An acidic protein surface with exposed hydrophobic side chains poses two problems for a binder: covering the nonpolar groups closely, and accommodating the charges around them. The target here was an acyl carrier protein from Myxococcota, and the binder was a 93-residue helical miniprotein. All structures, and all reported gains, losses and neutral effects, were computed rather than measured.

Target sequence: MSDAPNRDRVVAMVAKILKLEAEKINGSDRLREDLGMDSLASLELLSCISDELDVDIELDEAMELVTIDDACAFVDRVSSEQRGA

Starting binder: EKRVLKEIFRELADEFIKAFKDNSDPEAEYLKNAARRAKTFGKGPVEDMLAILSKLVDFLFKIFKKIDPEESRRLFRIILRFLKAVRRARREQ

Predicted complex (target, then binder):
């Protein structure tokens, strides 16, 4: 739907960090168990999202991001809250 | 650039040492000493700082429930700031 741009951004970030082909990343993939992100790679992803969106990510929020879909939902939510700017 | 990375890493090391000043767990003692050494050397390559950071992060994930929640949040914020600085530094090369 019209939310595809944020998904494309998240998938591109993950693909770059993990050196994977973006086309092989699925929304249901778990960052750690399915895609093999370790603790540092996970923090790199969060820092990339924070930098790209110019937002602060809190620890509690970070702990809820298990799958690609979770990351996309977070980006969508944060982007929607900033729409009024 | 490398100066900014060292300054953020020093802040991270100081906050970690402060958060675990009364903790006698051997892993905590090792990491505090590693952080002190990295802070003092100042001239190490970014890869050395990342290696220490990786071990700190693994430890923090194991024990974040046992430390002050505000300290956990502060450490998390500094770590993200450091990683953003590393990414920006690598992009300029």
């Amino acid at each position: 739907m019209s939310d595809a741009p944020n998904r494309d951004r998240v998938v591109a970030m993950v693909a770059k960090i993990l050196k994977l082909e973006a086309e092989k990343i699925n929304g249901s993939d778990r960052l750690r168990e399915d895609l093999g992100m370790d603790s540092l790679a996970s923090l790199e992803l969060l820092s990339c999202i924070s930098d790209e969106l110019d937002v602060d990510i809190e620890l509690d929020e970070a702990m809820e991001l298990v799958t690609i879909d979770d990351a996309c939902a977070f980006v969508d939510r944060v982007s929607s809250e900033q729409r009024g700017a | 650039e490398k100066r900014v990375l060292k300054e953020i890493f020093r802040e991270l090391a100081d906050e970690f040492i402060k958060a675990f000043k009364d903790n006698s767990d051997p892993e905590a003692e090792y990491l505090k000493n590693a952080a002190r050494r990295a802070k003092t050397f100042g001239k190490g390559p970014v890869e050395d700082m990342l290696a220490i950071l990786s071990k700190l992060v693994d430890f923090l994930f194991k024990i974040f429930k046992k430390i002050d929640p505000e300290e956990s949040r502060r450490l998390f914020r500094i770590i993200l700031r450091f990683l953003k600085a590393v990414r920006r530094a690598r992009r300029e090369q």

In the starting model, binder helix 3 lay against target S39, L40, L43 and M63. Helix 4 placed F76, L80 and L83 around target L43, and K84, R87 and R88 near target D51. Each variant was compared with the baseline, the best design up to that point.

## Variant 1

With L50→I, L53→M and L80→E, the model predicted a weaker interface. In helix 4, L80 had rested on target L43, L46 and S47; glutamate gave this up for a hydrogen bond to target S50. In helix 3, I50 still only grazed target L40, and M53 kept the contact with it. A carboxylate beside target leucines was the likeliest cost, although it was not tested alone. The baseline was retained.

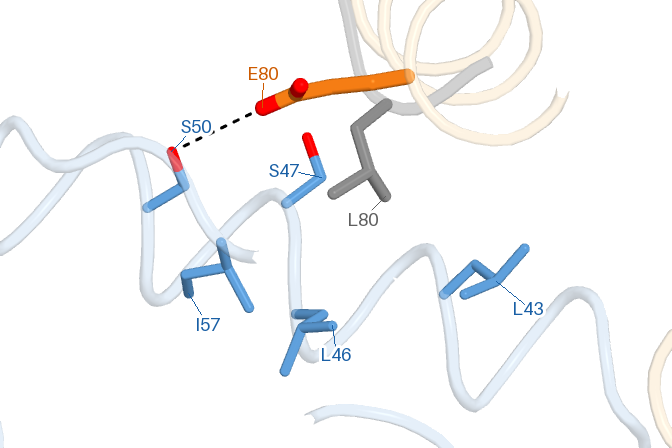
L80→E near target L43, L46, S47 and S50, with the old side chain gray, the new one orange and target residues blue. These views use one predicted model apiece and draw its polar contacts as dashes; the text counts only contacts that most of the models share.

## Variant 2

For F61→M with R91→H, binding was expected to be on par with the baseline, which stayed in place. Methionine in helix 3 loosened the contact with target S39, and histidine in helix 4 lost a marginal one with target D51. Neither original contact appeared essential.

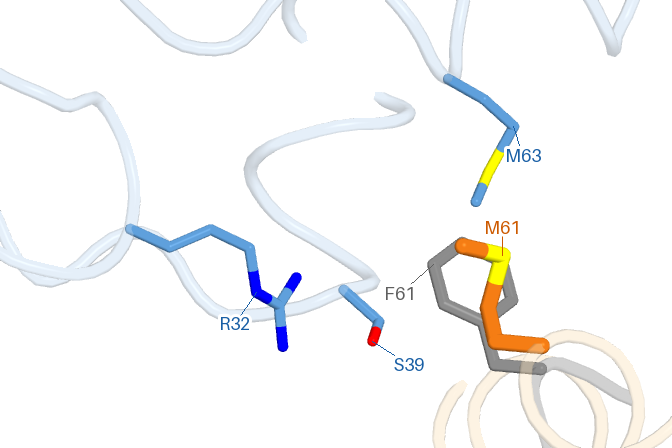
F61→M with target R32, S39 and M63.

## Variant 3

D48→E and L60→F strengthened predicted binding, and both were carried forward. In helix 3, position 48 made no stable target contact with either acid, whereas F60 reached target L59, which leucine had not. Binder R87 also gained a salt bridge to target E52 while losing a hydrogen bond to target S47. The ring's coverage of an exposed leucine plausibly explained the gain.

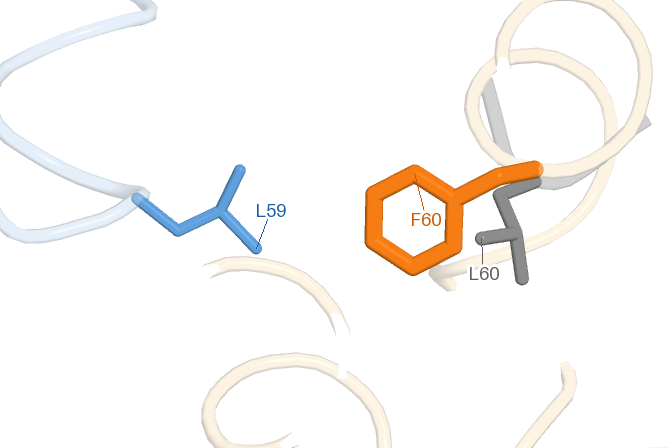
L60→F beside target L59.

## Variant 4

The variant carrying V57→A and F64→W behaved in the model as an improved binder and became the baseline. In helix 3, alanine kept valine's contact with target S39 but not L43, and tryptophan covered target L59 and M63 as phenylalanine had. Binder F61 now reached target M63, and I79 reached target L43. The smaller residue may have let the helices settle differently, or the larger ring may have buried more surface; these effects were not separated.

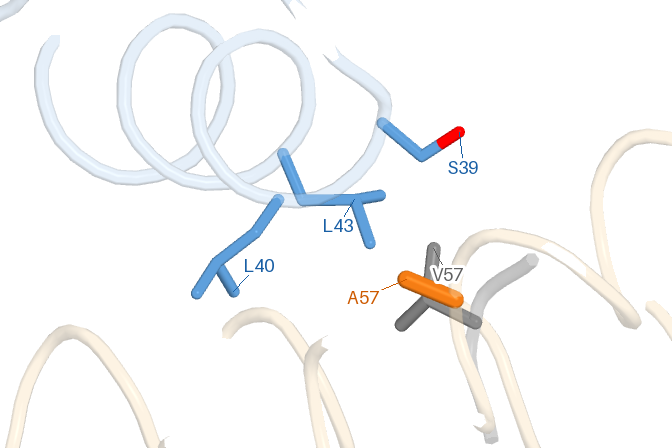
V57→A with target S39, L40 and L43.

## Variant 5

Were the binder to take on A57→L and D58→S, the predicted result would be a loss of binding. Leucine extended from target S39 to L40 and L43, but serine lost the hydrogen bond from binder D58 to target S39, and binder F60 left target L59. The extra leucine contacts brought no net benefit, perhaps because bulk shifted helix 3 or because the hydrogen bond mattered more. Neither mutation was kept.

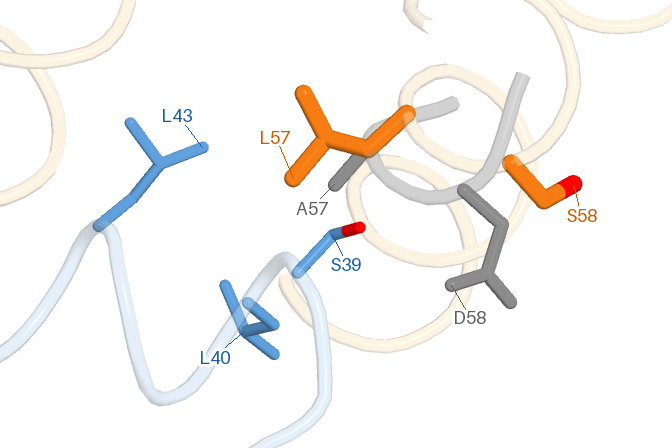
A57→L and D58→S with target S39, L40 and L43.

## Variant 6

When F60→V was paired with R73→M, the modelled interface weakened, so the baseline stood. Valine no longer reached target L59, although M73 in helix 4 kept arginine's contact there and added target E58. Together with variant 3, this suggested that position 60 needed a large side chain. Removing a positive charge near the acidic target loop may also have contributed.

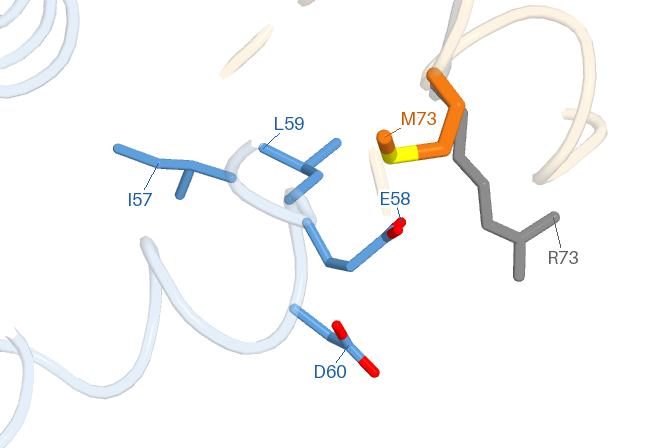
R73→M with target I57, E58, L59 and D60.

## Variant 7

For L53→G with S72→P, expected binding was far weaker than the baseline's, and both were discarded. Glycine removed the packing on target L40, and neighbouring binder A57 lost target S39. Proline, like serine, scarcely met target L59. Glycine favors helices poorly and proline lacks a backbone NH, so destabilization of helices 3 and 4 may have compounded the lost packing.

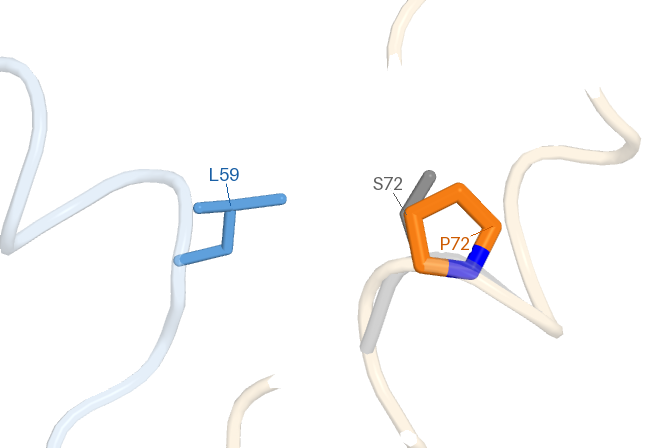
S72→P beside target L59.

## Variant 8

F61→E and F76→R greatly weakened predicted binding and were not kept. From helix 4, F76 had filled a hydrophobic patch of target L43, L46, I57, L59 and A62. Arginine retained only L59 and a hydrogen bond to the I57 backbone. E61 formed a salt bridge with target R32 and a hydrogen bond with target S39, but lost target L43 and M63. The new polar bonds apparently could not repay the lost nonpolar burial.

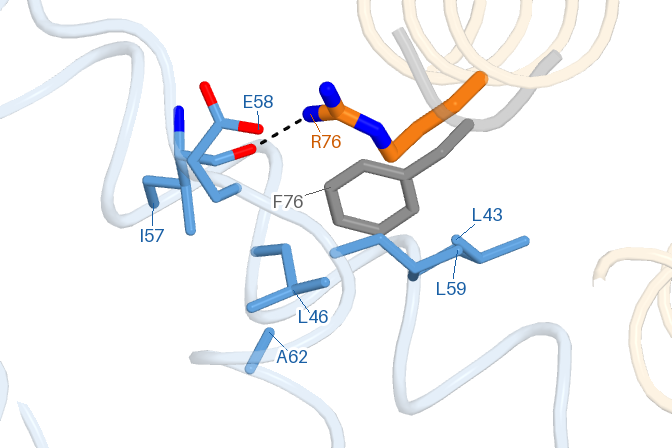
F76→R among target L43, L46, I57, L59 and A62.

## Variant 9

The L12→V, S72→A and K84→R variant was modelled as equivalent to the baseline and did not replace it. Position 12, in helix 1, lay off the interface, and position 72 remained marginal. R84 kept the salt bridge to target D51, added one to D54 and hydrogen-bonded to S50, while binder L80 and R87 lost hydrogen bonds to target S47. These polar gains and losses may have cancelled.

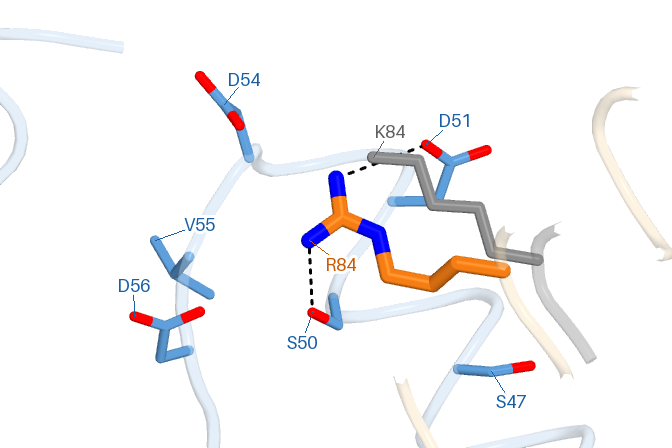
K84→R with target S47, S50, D51 and D54.

## Variant 10

Introducing L53→N, I79→K and R87→A led to a large predicted loss of binding, and the baseline was retained. Asparagine lost target L40, and lysine in helix 4 hardly reached target L43, where isoleucine had packed. Alanine removed R87's salt bridges to target E44 and D51, its hydrogen bonds to S47 and its packing on C48. Hydrophobic and electrostatic contacts disappeared together, so their shares could not be assigned.

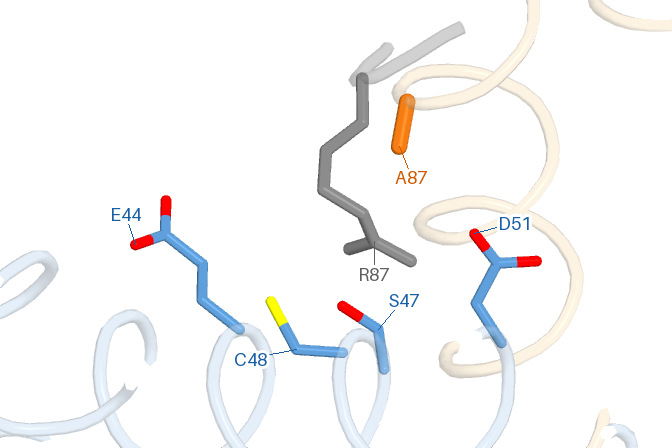
R87→A with target E44, S47, C48 and D51.

## Variant 11

With I79→M and R91→H, the model left the interface about as strong as before, and the baseline stood. Methionine preserved the packing on target L43, suggesting that position 79 accepted nonpolar side chains of different shapes. Losing the faint contact between binder R91 and target D51 again had no evident cost.

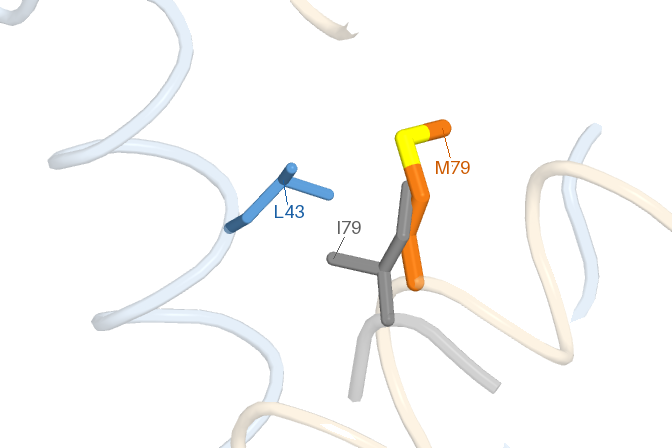
I79→M beside target L43.

## Variant 12

For A57→H with R88→K, binding was expected to fall far below the baseline's, and neither was adopted. Histidine met target D38 and made a backbone hydrogen bond with S39, but binder D58 and F61 both lost target S39, and F61 also left target L43. Lysine lost only a tenuous contact with target D51. A bulky ring at position 57 probably displaced helix 3, consistent with variant 5.

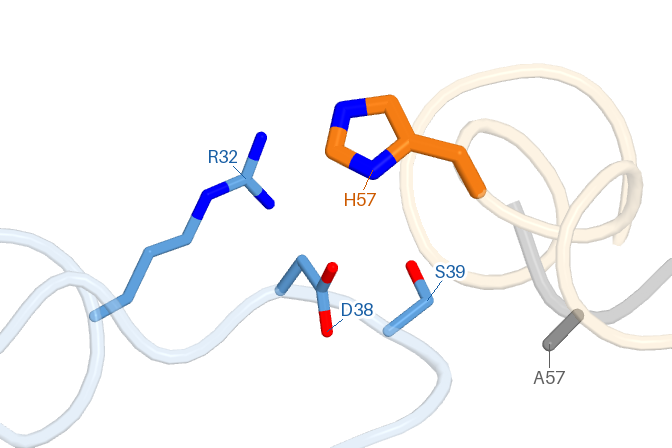
A57→H with target R32, D38 and S39, the old binder laid onto the new pose.

## Variant 13

S72→W and R88→K weakened computed binding and were set aside. Tryptophan made full contact with target L59, and binder R73 and R77 gained salt bridges to target E58. However, binder F76 lost target A62, and K88 again failed to reach target D51. The ring may have crowded F76, but the contacts did not clearly explain the loss.

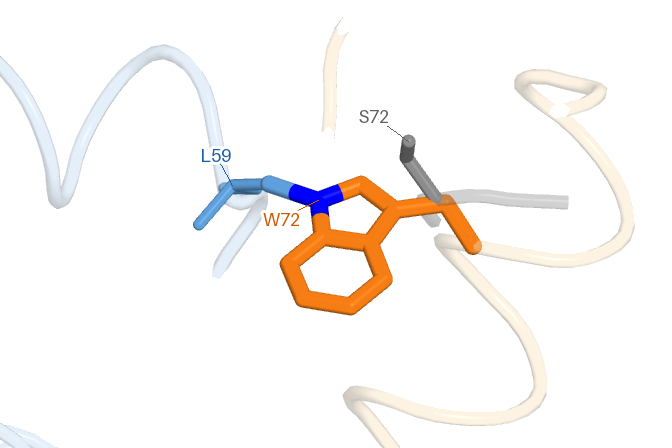
S72→W beside target L59.

## Variant 14

The K6→R, K55→V and F61→I variant behaved in the model much like the baseline, which was kept. Positions 6 and 55, in helices 1 and 3, made no steady target contact. Isoleucine held target S39 and M63 but released L43, while binder W64 gained target D60. As in variant 2, an aromatic ring at position 61 seemed dispensable.

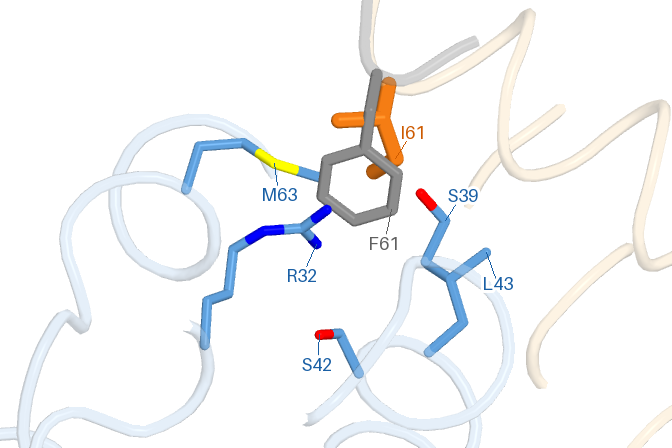
F61→I with target R32, S39, L43 and M63.

## Variant 15

Were the binder to adopt K43→V and F61→V, the predicted result would be improved binding; both entered the baseline. Binder position 43, in a loop, had no stable target contact before or after. V61 kept target S39 but gave up L43 and M63, and binder W64 gained target D60. That contact had also appeared in the neutral variant 14, so the contacts did not account for the improvement.

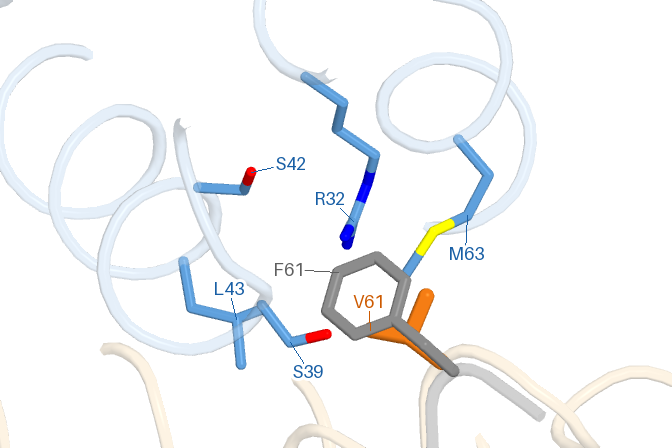
F61→V with target R32, S39, L43 and M63.

## Variant 16

With V61→W and W64→M, the model predicted a weakened interface, and the baseline was retained. W61 added target L43 and L59 to its S39 contact, while M64 kept target L59 and M63 but lost D60. In helix 4, F76 shifted from target I57 to E58. The large ring appeared better placed at 64 than at 61, though either mutation could have caused the loss.

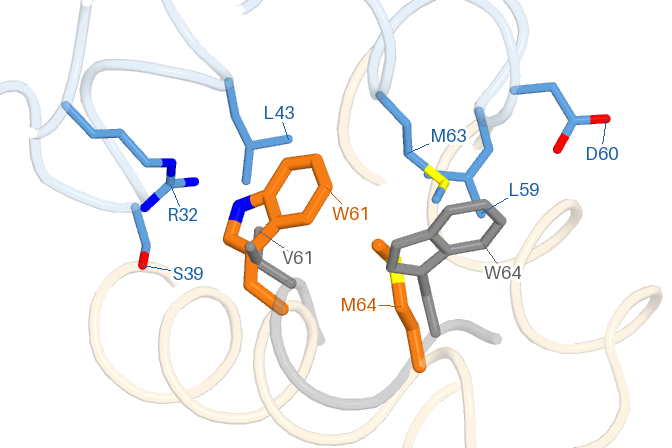
V61→W and W64→M with target S39, L43, L59, D60 and M63.

## Variant 17

For S72→I, F76→L and K84→R, expected binding was weaker than the baseline's, and none was kept. I72 packed against target L59, but L76 held only target I57 and L59, leaving L43, L46 and A62. R84 lacked lysine's salt bridge to target D51, and binder L83 lost target L40 and E44. Since K84→R had been tolerated in variant 9, underfilling the F76 site was a plausible cause, although bulk at 72 remained a possibility.

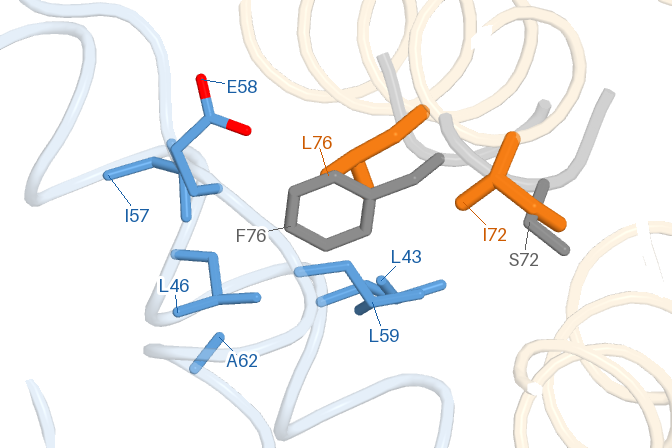
F76→L and S72→I with target L43, L46, I57, L59 and A62.

## Variant 18

E1→S, K62→A and R77→Q strengthened predicted binding, and all were carried forward. Binder positions 1, at the N terminus, and 62, in helix 3, made no steady target contact. In helix 4, Q77 exchanged arginine's salt bridges with target D56 and E58 for a hydrogen bond to the backbone of target I57. A neutral amide may have suited this loop better, as exposed salt bridges often contribute little, but the mutation was not isolated.

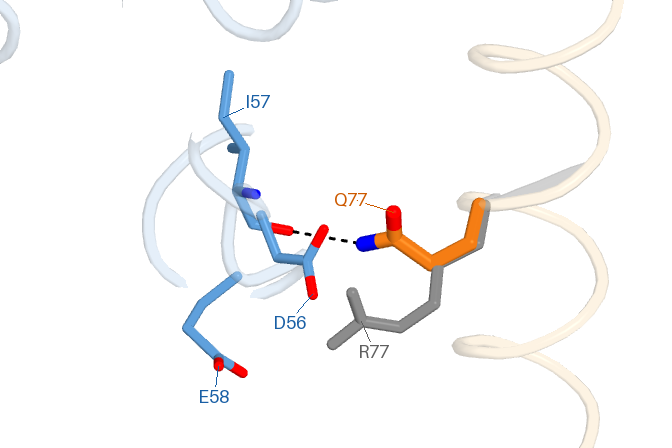
R77→Q with target D56, I57 and E58.

## Final design

Variant 18 was the best design overall, with a confidently modelled interface and predicted binding far stronger than at the start. It carried E1→S, K43→V, D48→E, V57→A, L60→F, F61→V, K62→A, F64→W and R77→Q.

Final binder: SKRVLKEIFRELADEFIKAFKDNSDPEAEYLKNAARRAKTFGVGPVEEMLAILSKLADFFVAIWKKIDPEESRRLFQIILRFLKAVRRARREQ

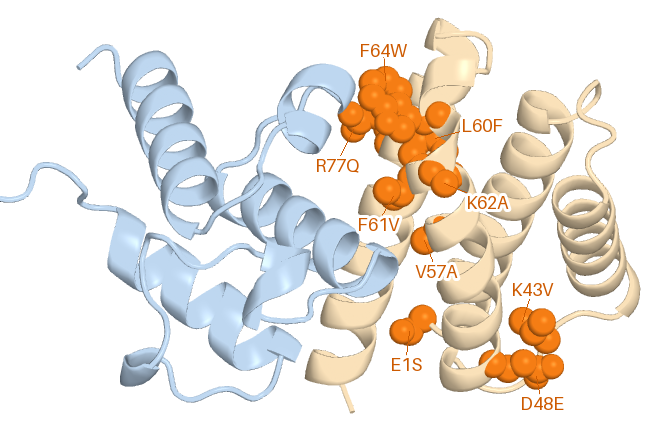
The final complex, with the target pale blue, the binder pale orange and side chains that differ from the start as orange spheres.

## What the target asked of a binder

The predictions favored a nonpolar center on helix 4, with F76 spanning target L43, L46, I57, L59 and A62, and with I79, L80 and L83 gathered around target L43. On helix 3, they favored L53 against target L40, small A57 and V61 beside target S39, and D58 hydrogen-bonded to that serine. Aromatic F60 and W64 covered target L59, with W64 extending to target M63. At the polar edges, the favored design placed K84 and R87 against target D51, with R87 also engaging E44 and S47, and offered Q77 to the backbone of target I57.

The predictions disfavored variants with charge at binder positions 76, 79 or 80, smaller residues at 60 or 76, glycine or asparagine at 53, bulk at 57, proline or bulk at 72, or removal of the R87 side chain. Because mutations were always tested in combination, these preferences remained inferences. Added contacts alone did not ensure better predicted binding; the favored designs fitted side-chain size to each site and kept the hydrophobic patch covered.